# Shaping a minibinder against a flavin reductase

The target is a flavin reductase from Lactobacillaceae.

Target sequence: MTLHLVGLVGNNAPKSYNRDLLKYLQTHFADQVQLDIAEISDIPLFNEANLETVPASVTKLADQLTAADGIIIATAEYDHAIPAALKSAIEWLSTVAHPFTTKPVMIVGASLGVQGTARAQDNLRQILNSPGVNAFVMPGYEFLLSNAPQQFDENGQLTNEKTIGFLNECFDHYQKFVADNLEDLKLVRQA

Starting binder sequence: SKREKIKKIFEAFDPENPGSLEEFEEKLEKELDPKELKVAMRMIERFVEDSKEEGFKKNLEYLIRELFRQFMVRYELYQEELKEKQ

This is the structural model for those sequences.
């Protein structure tokens, strides 16, 4: 059975190296998984006063994430944290649908500088572990892409063999983490 | 409480100690039914295997707490399913 994954682009800038990273995974692993890429640019700012009129963009994203076997979040880092747009999208999702509950998540990130979004990834892990979100973030593997403009060629392909090798290792472990979660949930739910 | 007993068993686990896996299983078997135990053992065995890889981050105390949290979410869902089938 082919795993169905959704890659969430973790910032709303028109040009996003985090989108490029997800596109690399989508293309490179196309023979192994179905990876669909989802955007957050049309998600309005979360406001609890608007829960009676949930935006259609929120509902569409929630349905897409709910149907996925696993989620990949590629986050930027703004001010040592995830972008406000990503946080706001998560607030909508954790309030209206809970698509992350028991969902395997792989966190990746691409930064312009040397930090590789490390602080944003720690921030995101805490957010995803909260009871309102309750995701299953893959432990132990952290992929941080530093100096993103220098990492991609003109066709959007990663070029550093060591970086490619580690990303592929992280993703191979993630596929197994996702498959194990599906099996573990079936065991538990067949009481 | 059972949650606290399970927490202590996870937190005592040391992937570098050869006897830790057997002790973990023996202690959890007293607290869990066979399906719950199978899930816990799959999770911990994967953790042990992954921890041997050079690319694996070595913050073992934090990672064990993550495994405990993820296990408890599955455990609570399972307990909820059992109640609904009564």
């Amino acid at each position: 059975m082919t795993l169905h994954l959704v890659g969430l682009v973790g910032n709303n800038a028109p040009k996003s190296y985090n989108r490029d990273l997800l596109k690399y995974l989508q293309t490179h692993f196309a023979d192994q998984v179905q990876l669909d890429i989802a955007e957050i640019s049309d998600i309005p700012l979360f406001n609890e006063a608007n829960l009676e009129t949930v935006p259609a963009s929120v509902t569409k994203l929630a349905d897409q994430l709910t149907a996925a076997d696993g989620i990949i979040i590629a986050t930027a880092e703004y001010d040592h944290a995830i972008p406000a747009a990503l946080k706001s999208a998560i607030e909508w999702l954790s309030t209206v649908a809970h698509p992350f509950t028991t969902k395997p998540v792989m966190i990746v990130g691409a930064s312009l500088g040397v930090q590789g979004t490390a602080r944003a990834q720690d921030n995101l892990r805490q957010i995803l572990n909260s009871p309102g979100v309750n995701a299953f973030v893959m432990p132990g593997y952290e992929f941080l892409l530093s100096n993103a403009p220098q990492q991609f060629d003109e066709n959007g392909q990663l070029t550093n063999e060591k970086t490619i090798g580690f990303l592929n290792e992280c993703f191979d472990h993630y596929q197994k983490f996702v498959a194990d979660n599906l099996e573990d949930l079936k065991l538990v739910r067949q009481a | 409480s059972k949650r606290e007993k399970i927490k202590k068993i996870f937190e005592a686990f040391d992937p570098e100690n050869p006897g830790s896996l057997e002790e973990f299983e023996e202690k959890l078997e007293k607290e869990l039914d066979p399906k719950e135990l199978k899930v816990a053992m799959r999770m911990i065995e994967r953790f042990v295997e992954d921890s041997k890889e050079e690319g694996f981050k070595k913050n073992l105390e934090y990672l064990i707490r993550e495994l405990f949290r993820q296990f408890m979410v599955r455990y609570e869902l399972y307990q909820e399913e059992l109640k609904e089938k009564q």

Every structure and binding effect described here is predicted by computation, not measured.

## Helix 4 and the target loop around Phe136

The first variant carries Q70L. In the starting design, our initial baseline, Gln70 of binder helix 4 rests against the target's Phe136. Computed binding goes down sharply. Leu70 still meets Phe136 and also reaches target Pro139, so the extra nonpolar contact probably fails to replace something that glutamine's polar amide provides.

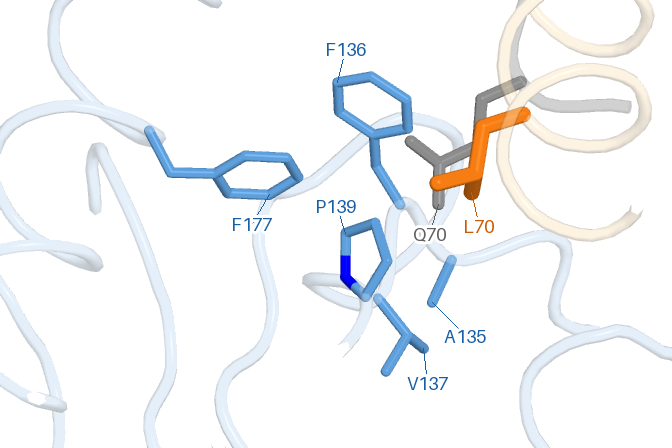
Q70L, with the old side chain in gray, the new one in orange and target residues, including Phe136 and Pro139, in blue. Here and below, any dashes link polar atoms that lie close in one sampled model; some don't hold up in repeat predictions, and the text doesn't count them.

One turn earlier, E66Y replaces a glutamate that touches and hydrogen-bonds to target Asn129. Predicted binding is improved, and this variant becomes the baseline. Tyr66 lies against the target's Asn129 and Phe136 and hydrogen-bonds to the backbone of Val137. Tyrosine likely suits this loop because it offers both a ring for packing and a hydroxyl for exposed backbone.

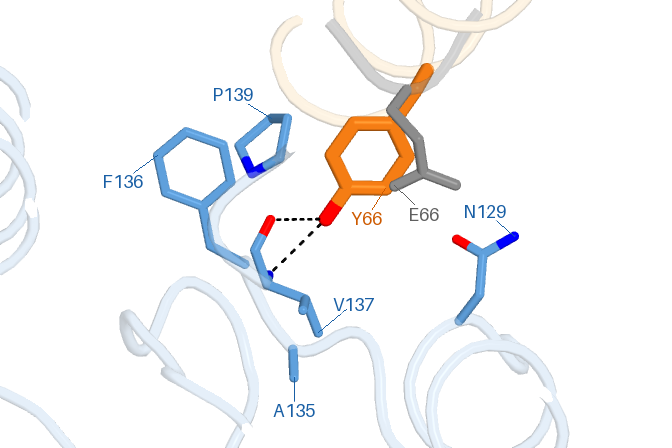
E66Y beside target Asn129, Phe136 and Val137.

## Helix 3 and the target's acidic patch

E36M changes a helix 3 glutamate that has no lasting contact with the target. Computed binding goes up, so the mutation is kept. Met36 makes no stable contact either, and its own interactions at the interface therefore do not explain the gain.

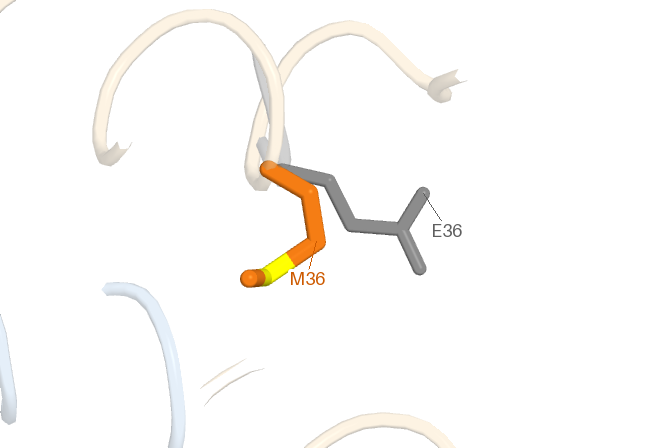
E36M, with no target residue near enough to be drawn.

R46E reverses the charge of a helix 3 arginine that forms salt bridges with target Asp180 and Asp184. Predicted binding is essentially unchanged, and the baseline stays. Glu46 only grazes target His173 and Phe177, while the binder's Arg42 settles against both aspartates, which may compensate.

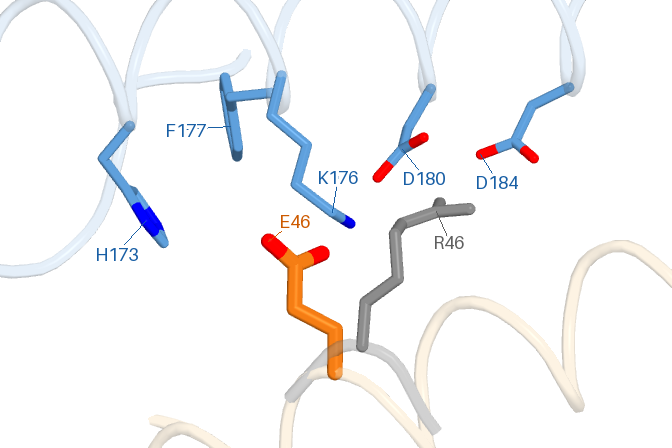
R46E near target His173, Phe177, Asp180 and Asp184.

## The binder helices and the target's C-terminal region

V73A trims a helix 4 valine that only brushes target Thr101, Thr102 and Asn134. Predicted binding is reduced, so valine remains. Ala73 keeps faint contact with Thr102 and Asn134. Valine's bulk may fill useful space, although such light contacts give little basis for an explanation.

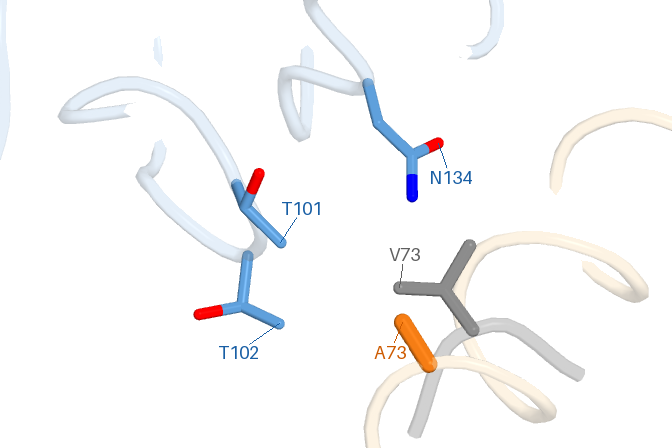
V73A beside target Thr101, Thr102 and Asn134.

A turn further along, L77E replaces a leucine in light contact with target Thr102 and Val188. Computed binding stays about level, and the mutation is not kept. Glu77 lies against target Val188 and Arg189 and forms a salt bridge with the latter. The ion pair perhaps only repays the cost of taking water away from the charges.

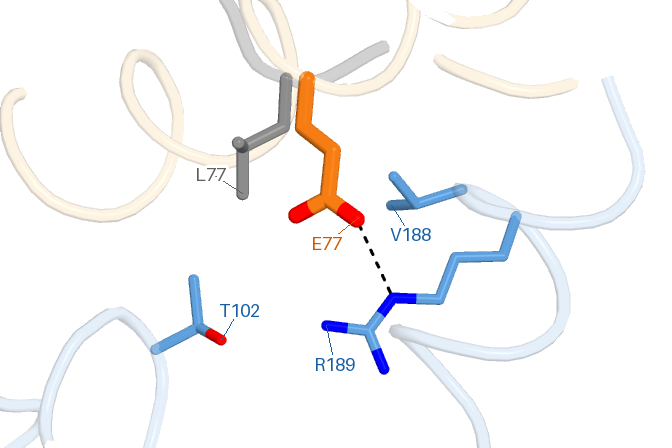
L77E with target Thr102, Val188 and Arg189.

Back on helix 3, R46I puts a nonpolar side chain in place of the arginine paired with target Asp180 and Asp184. There is little change in predicted binding, and the baseline keeps Arg46. Ile46 meets target Pro139 and Phe177 instead. Since glutamate is tolerated too, the salt bridges from this position appear dispensable.

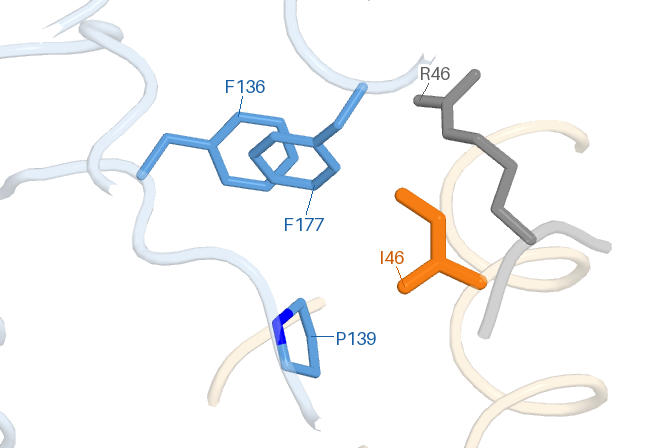
R46I near target Phe136, Pro139 and Phe177, with the old binder overlaid on the new pose.

K35I/E81L alters both helices. Lys35 on helix 3 touches target Gln190 and hydrogen-bonds to its backbone, while Glu81 on helix 4 rests on target Ala191. Computed binding goes up, and both mutations join the baseline. Ile35 stays against Gln190 without the hydrogen bond, Leu81 spans target Val188, Arg189 and Ala191, and binder Leu77 now sits against Val188. Broader nonpolar packing is a plausible cause, but neither mutation is tested alone.

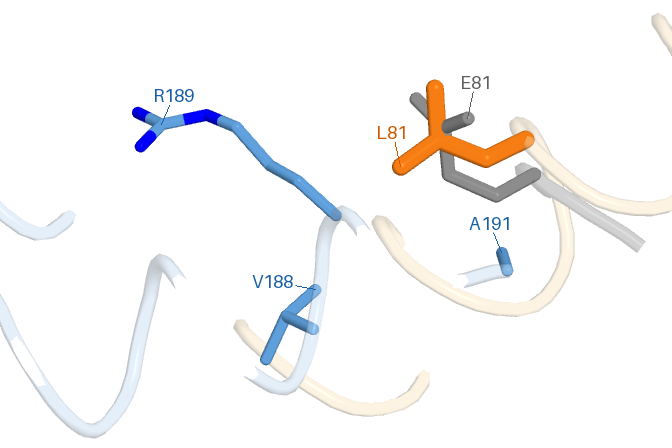
E81L, one of the paired mutations, with target Val188, Arg189 and Ala191.

## The binder loop and the face of helix 4

F56K removes a ring in the binder loop that lies across target Pro139, Gly140 and Tyr141. Predicted binding holds roughly steady, and the baseline is retained. Lys56 has no persistent partner on the target, which suggests that the ring contributes less than its contacts imply.

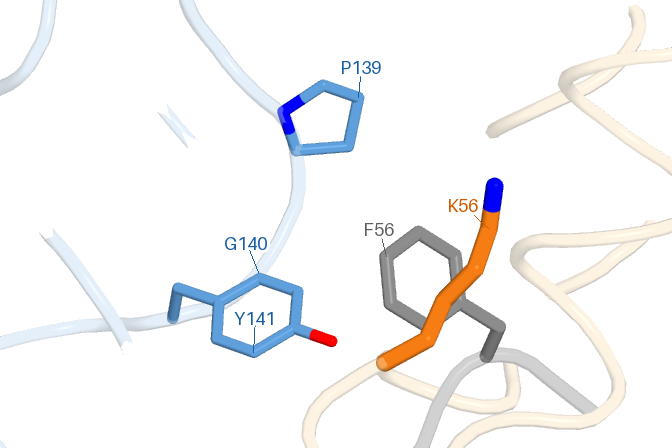
F56K near target Pro139, Gly140 and Tyr141.

On helix 4, R74H replaces an arginine that leans on target Thr102 and Phe136 and hydrogen-bonds to Asn181. Computed binding goes down, and the variant is set aside. His74 touches target Phe136, Leu185 and Val188 but loses Thr102 and the hydrogen bond. Its rigid, polar ring may fit these largely nonpolar surroundings poorly.

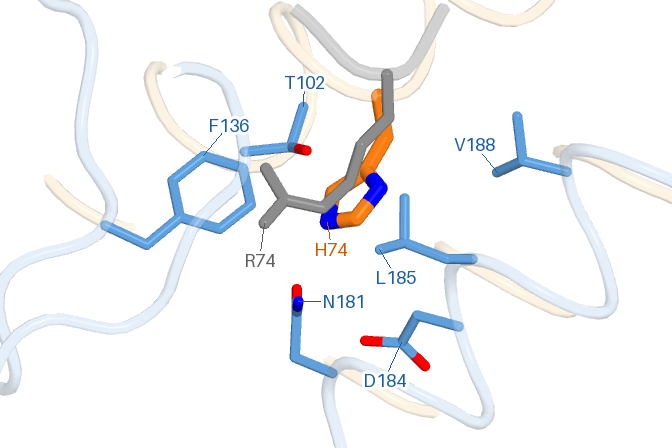
R74H among target Thr102, Phe136, Asn181, Leu185 and Val188.

R74L exchanges the same arginine, with its packing and its bond to target Asn181, for leucine. Predicted binding is about the same, so Arg74 stays. Leu74 contacts target Thr102, Phe136 and Val188. Histidine and leucine both give up the Asn181 bond and the same contacts elsewhere, so the difference may lie in aliphatic packing against Thr102, which arginine and leucine share.

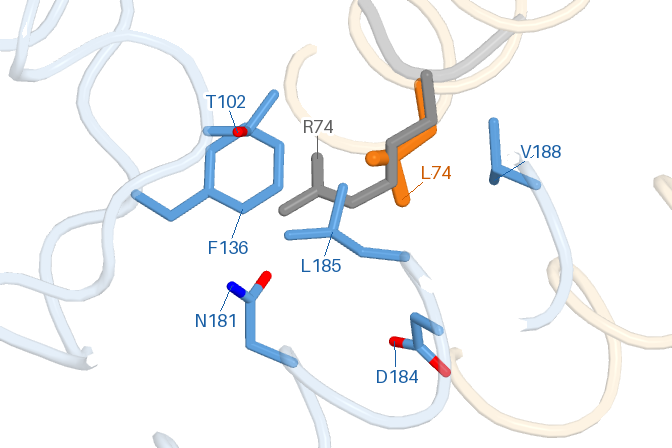
R74L among target Thr102, Phe136, Asn181 and Val188.

Y78K changes a helix 4 tyrosine that covers target Val188 and Ala191. The result is reduced predicted binding, and tyrosine is retained. Lys78 keeps only Ala191, and the binder's Ile35 and Val39 lose their contacts with target Gln190 and Leu187. A flexible, charged chain probably covers this nonpolar surface less well than a broad ring.

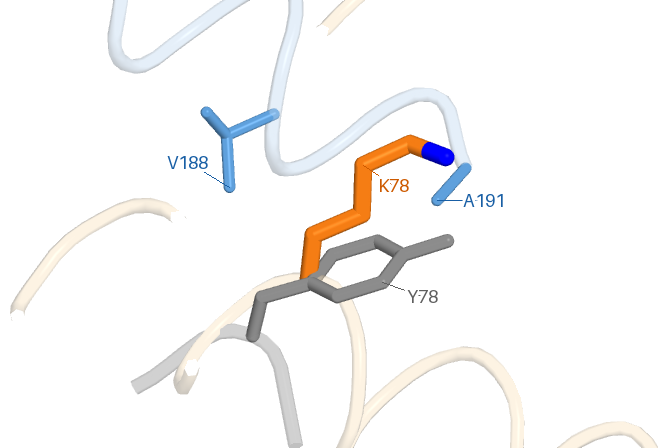
Y78K beside target Val188 and Ala191.

In the binder loop, F56I substitutes a branched side chain for the ring on target Pro139, Gly140 and Tyr141. Computed binding hardly moves, and the mutation is not carried forward. Ile56 reaches only Gly140. Together with the lysine variant, this points to a tolerant position.

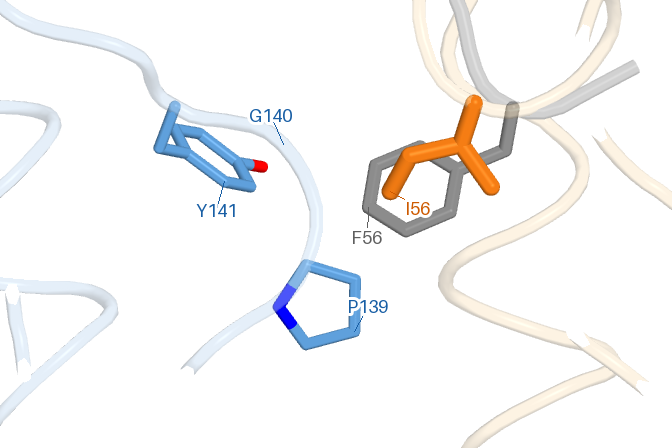
F56I near target Pro139, Gly140 and Tyr141.

## Charged positions across the interface

M43K/R69H changes Met43 on helix 3, which just reaches target Asp184, and Arg69 on helix 4, which hydrogen-bonds to the backbone of target Asn129. Predicted binding is reduced, and neither mutation is kept. Lys43 forms a salt bridge with Asp184 as binder Arg46 loses its own, and His69 bonds to target Asn134 instead. Crowded positive charges or the lost backbone bond could be responsible, but the two effects cannot be separated.

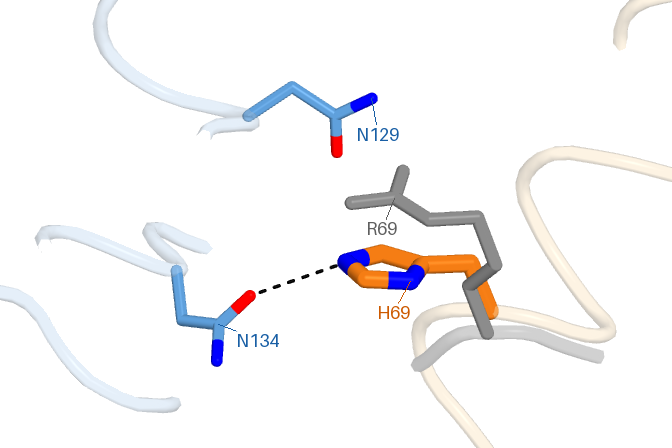
R69H, one of the paired mutations, with target Asn129 and Asn134.

E53L replaces a glutamate in the binder loop that skims target Tyr141. Computed binding shows no clear change, leaving the baseline as it is. Leu53 sits more fully against Tyr141, but packing in this area seems to count for little, as at position 56.

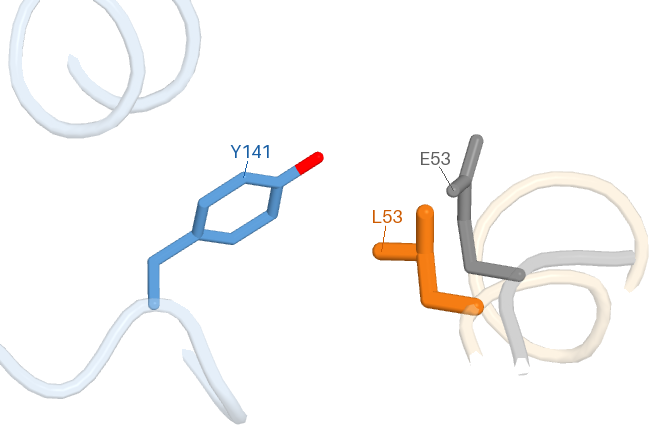
E53L beside target Tyr141.

R42Y replaces a helix 3 arginine that forms a salt bridge with target Asp184 and a hydrogen bond to the backbone of Asp180. Predicted binding is greatly reduced, so Arg42 remains. Tyr42 makes neither interaction and rests on target Leu187, while binder Ile35 and Leu81 lose their contacts with target Gln190 and Ala191. The arginine likely anchors helix 3 to the acidic patch in a way that a neutral ring cannot.

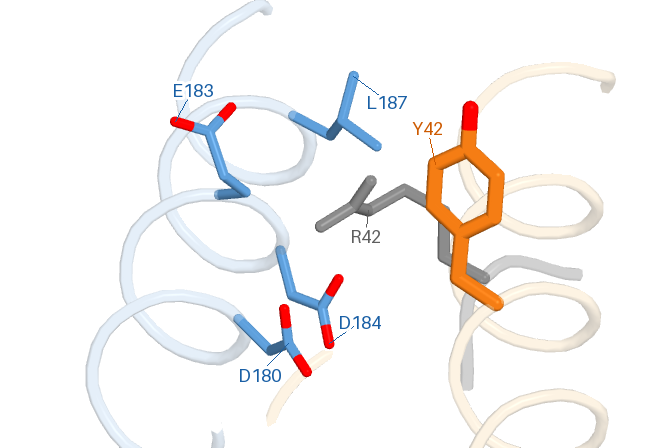
R42Y with target Asp180, Glu183, Asp184 and Leu187.

R74M/Y78M places two methionines on helix 4, where Arg74 contacts target Thr102, Phe136 and Asn181, and Tyr78 covers target Val188 and Ala191. Computed binding goes down, and the pair is dropped. Met74 meets target Phe136, Asp184 and Leu185, while Met78 keeps tyrosine's partners. Losing either the Thr102 contact or the aromatic ring would fit the earlier variants, but neither mutation can be singled out.

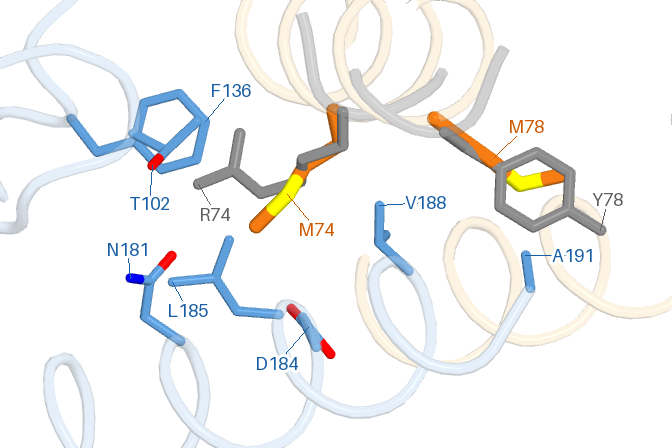
R74M/Y78M with target Thr102, Phe136, Asp184, Leu185, Val188 and Ala191.

## The whole interface

The best design carries K35I/E36M/E66Y/E81L. Its predicted binding is much improved over the start, and its interface is modelled with confidence.

Final binder sequence: SKREKIKKIFEAFDPENPGSLEEFEEKLEKELDPIMLKVAMRMIERFVEDSKEEGFKKNLEYLIRYLFRQFMVRYELYQELLKEKQ

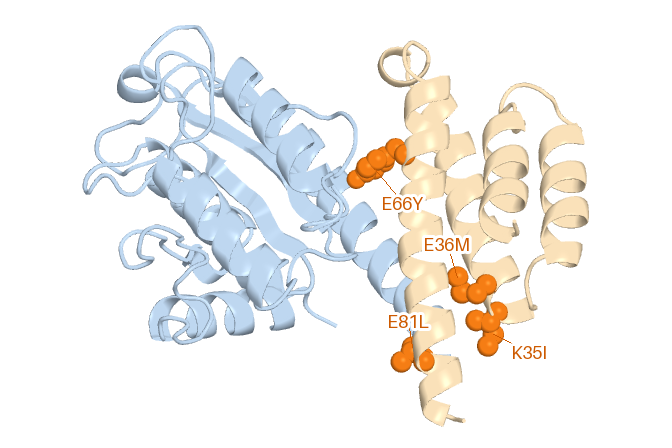
The final complex, with the target in pale blue, the binder in pale orange and the side chains that differ from the start as orange spheres.

Along the target loop around Phe136, the predictions favor side chains that combine packing with hydrogen bonding. In the final model, binder Tyr66 and Gln70 both touch Phe136 and bond to the neighboring backbone. At the acidic patch they favor keeping binder Arg42, paired with target Asp184. Over the target's C-terminal residues they favor nonpolar coverage, supplied by the ring of Tyr78 and by Ile35 and Leu81 taken together.

Elsewhere in the binder, the predictions prefer valine to alanine at position 73, arginine or leucine to histidine at 74, and methionine to glutamate at 36, though that residue has no steady contact. Positions 46, 53, 56 and 77 tolerate the substitutions tried, and a new salt bridge or extra packing there brings no computed gain. The changes most worth avoiding, on these predictions, are leucine at 70 and tyrosine at 42, followed by alanine at 73, histidine at 74, lysine at 78 and the pairs M43K/R69H and R74M/Y78M.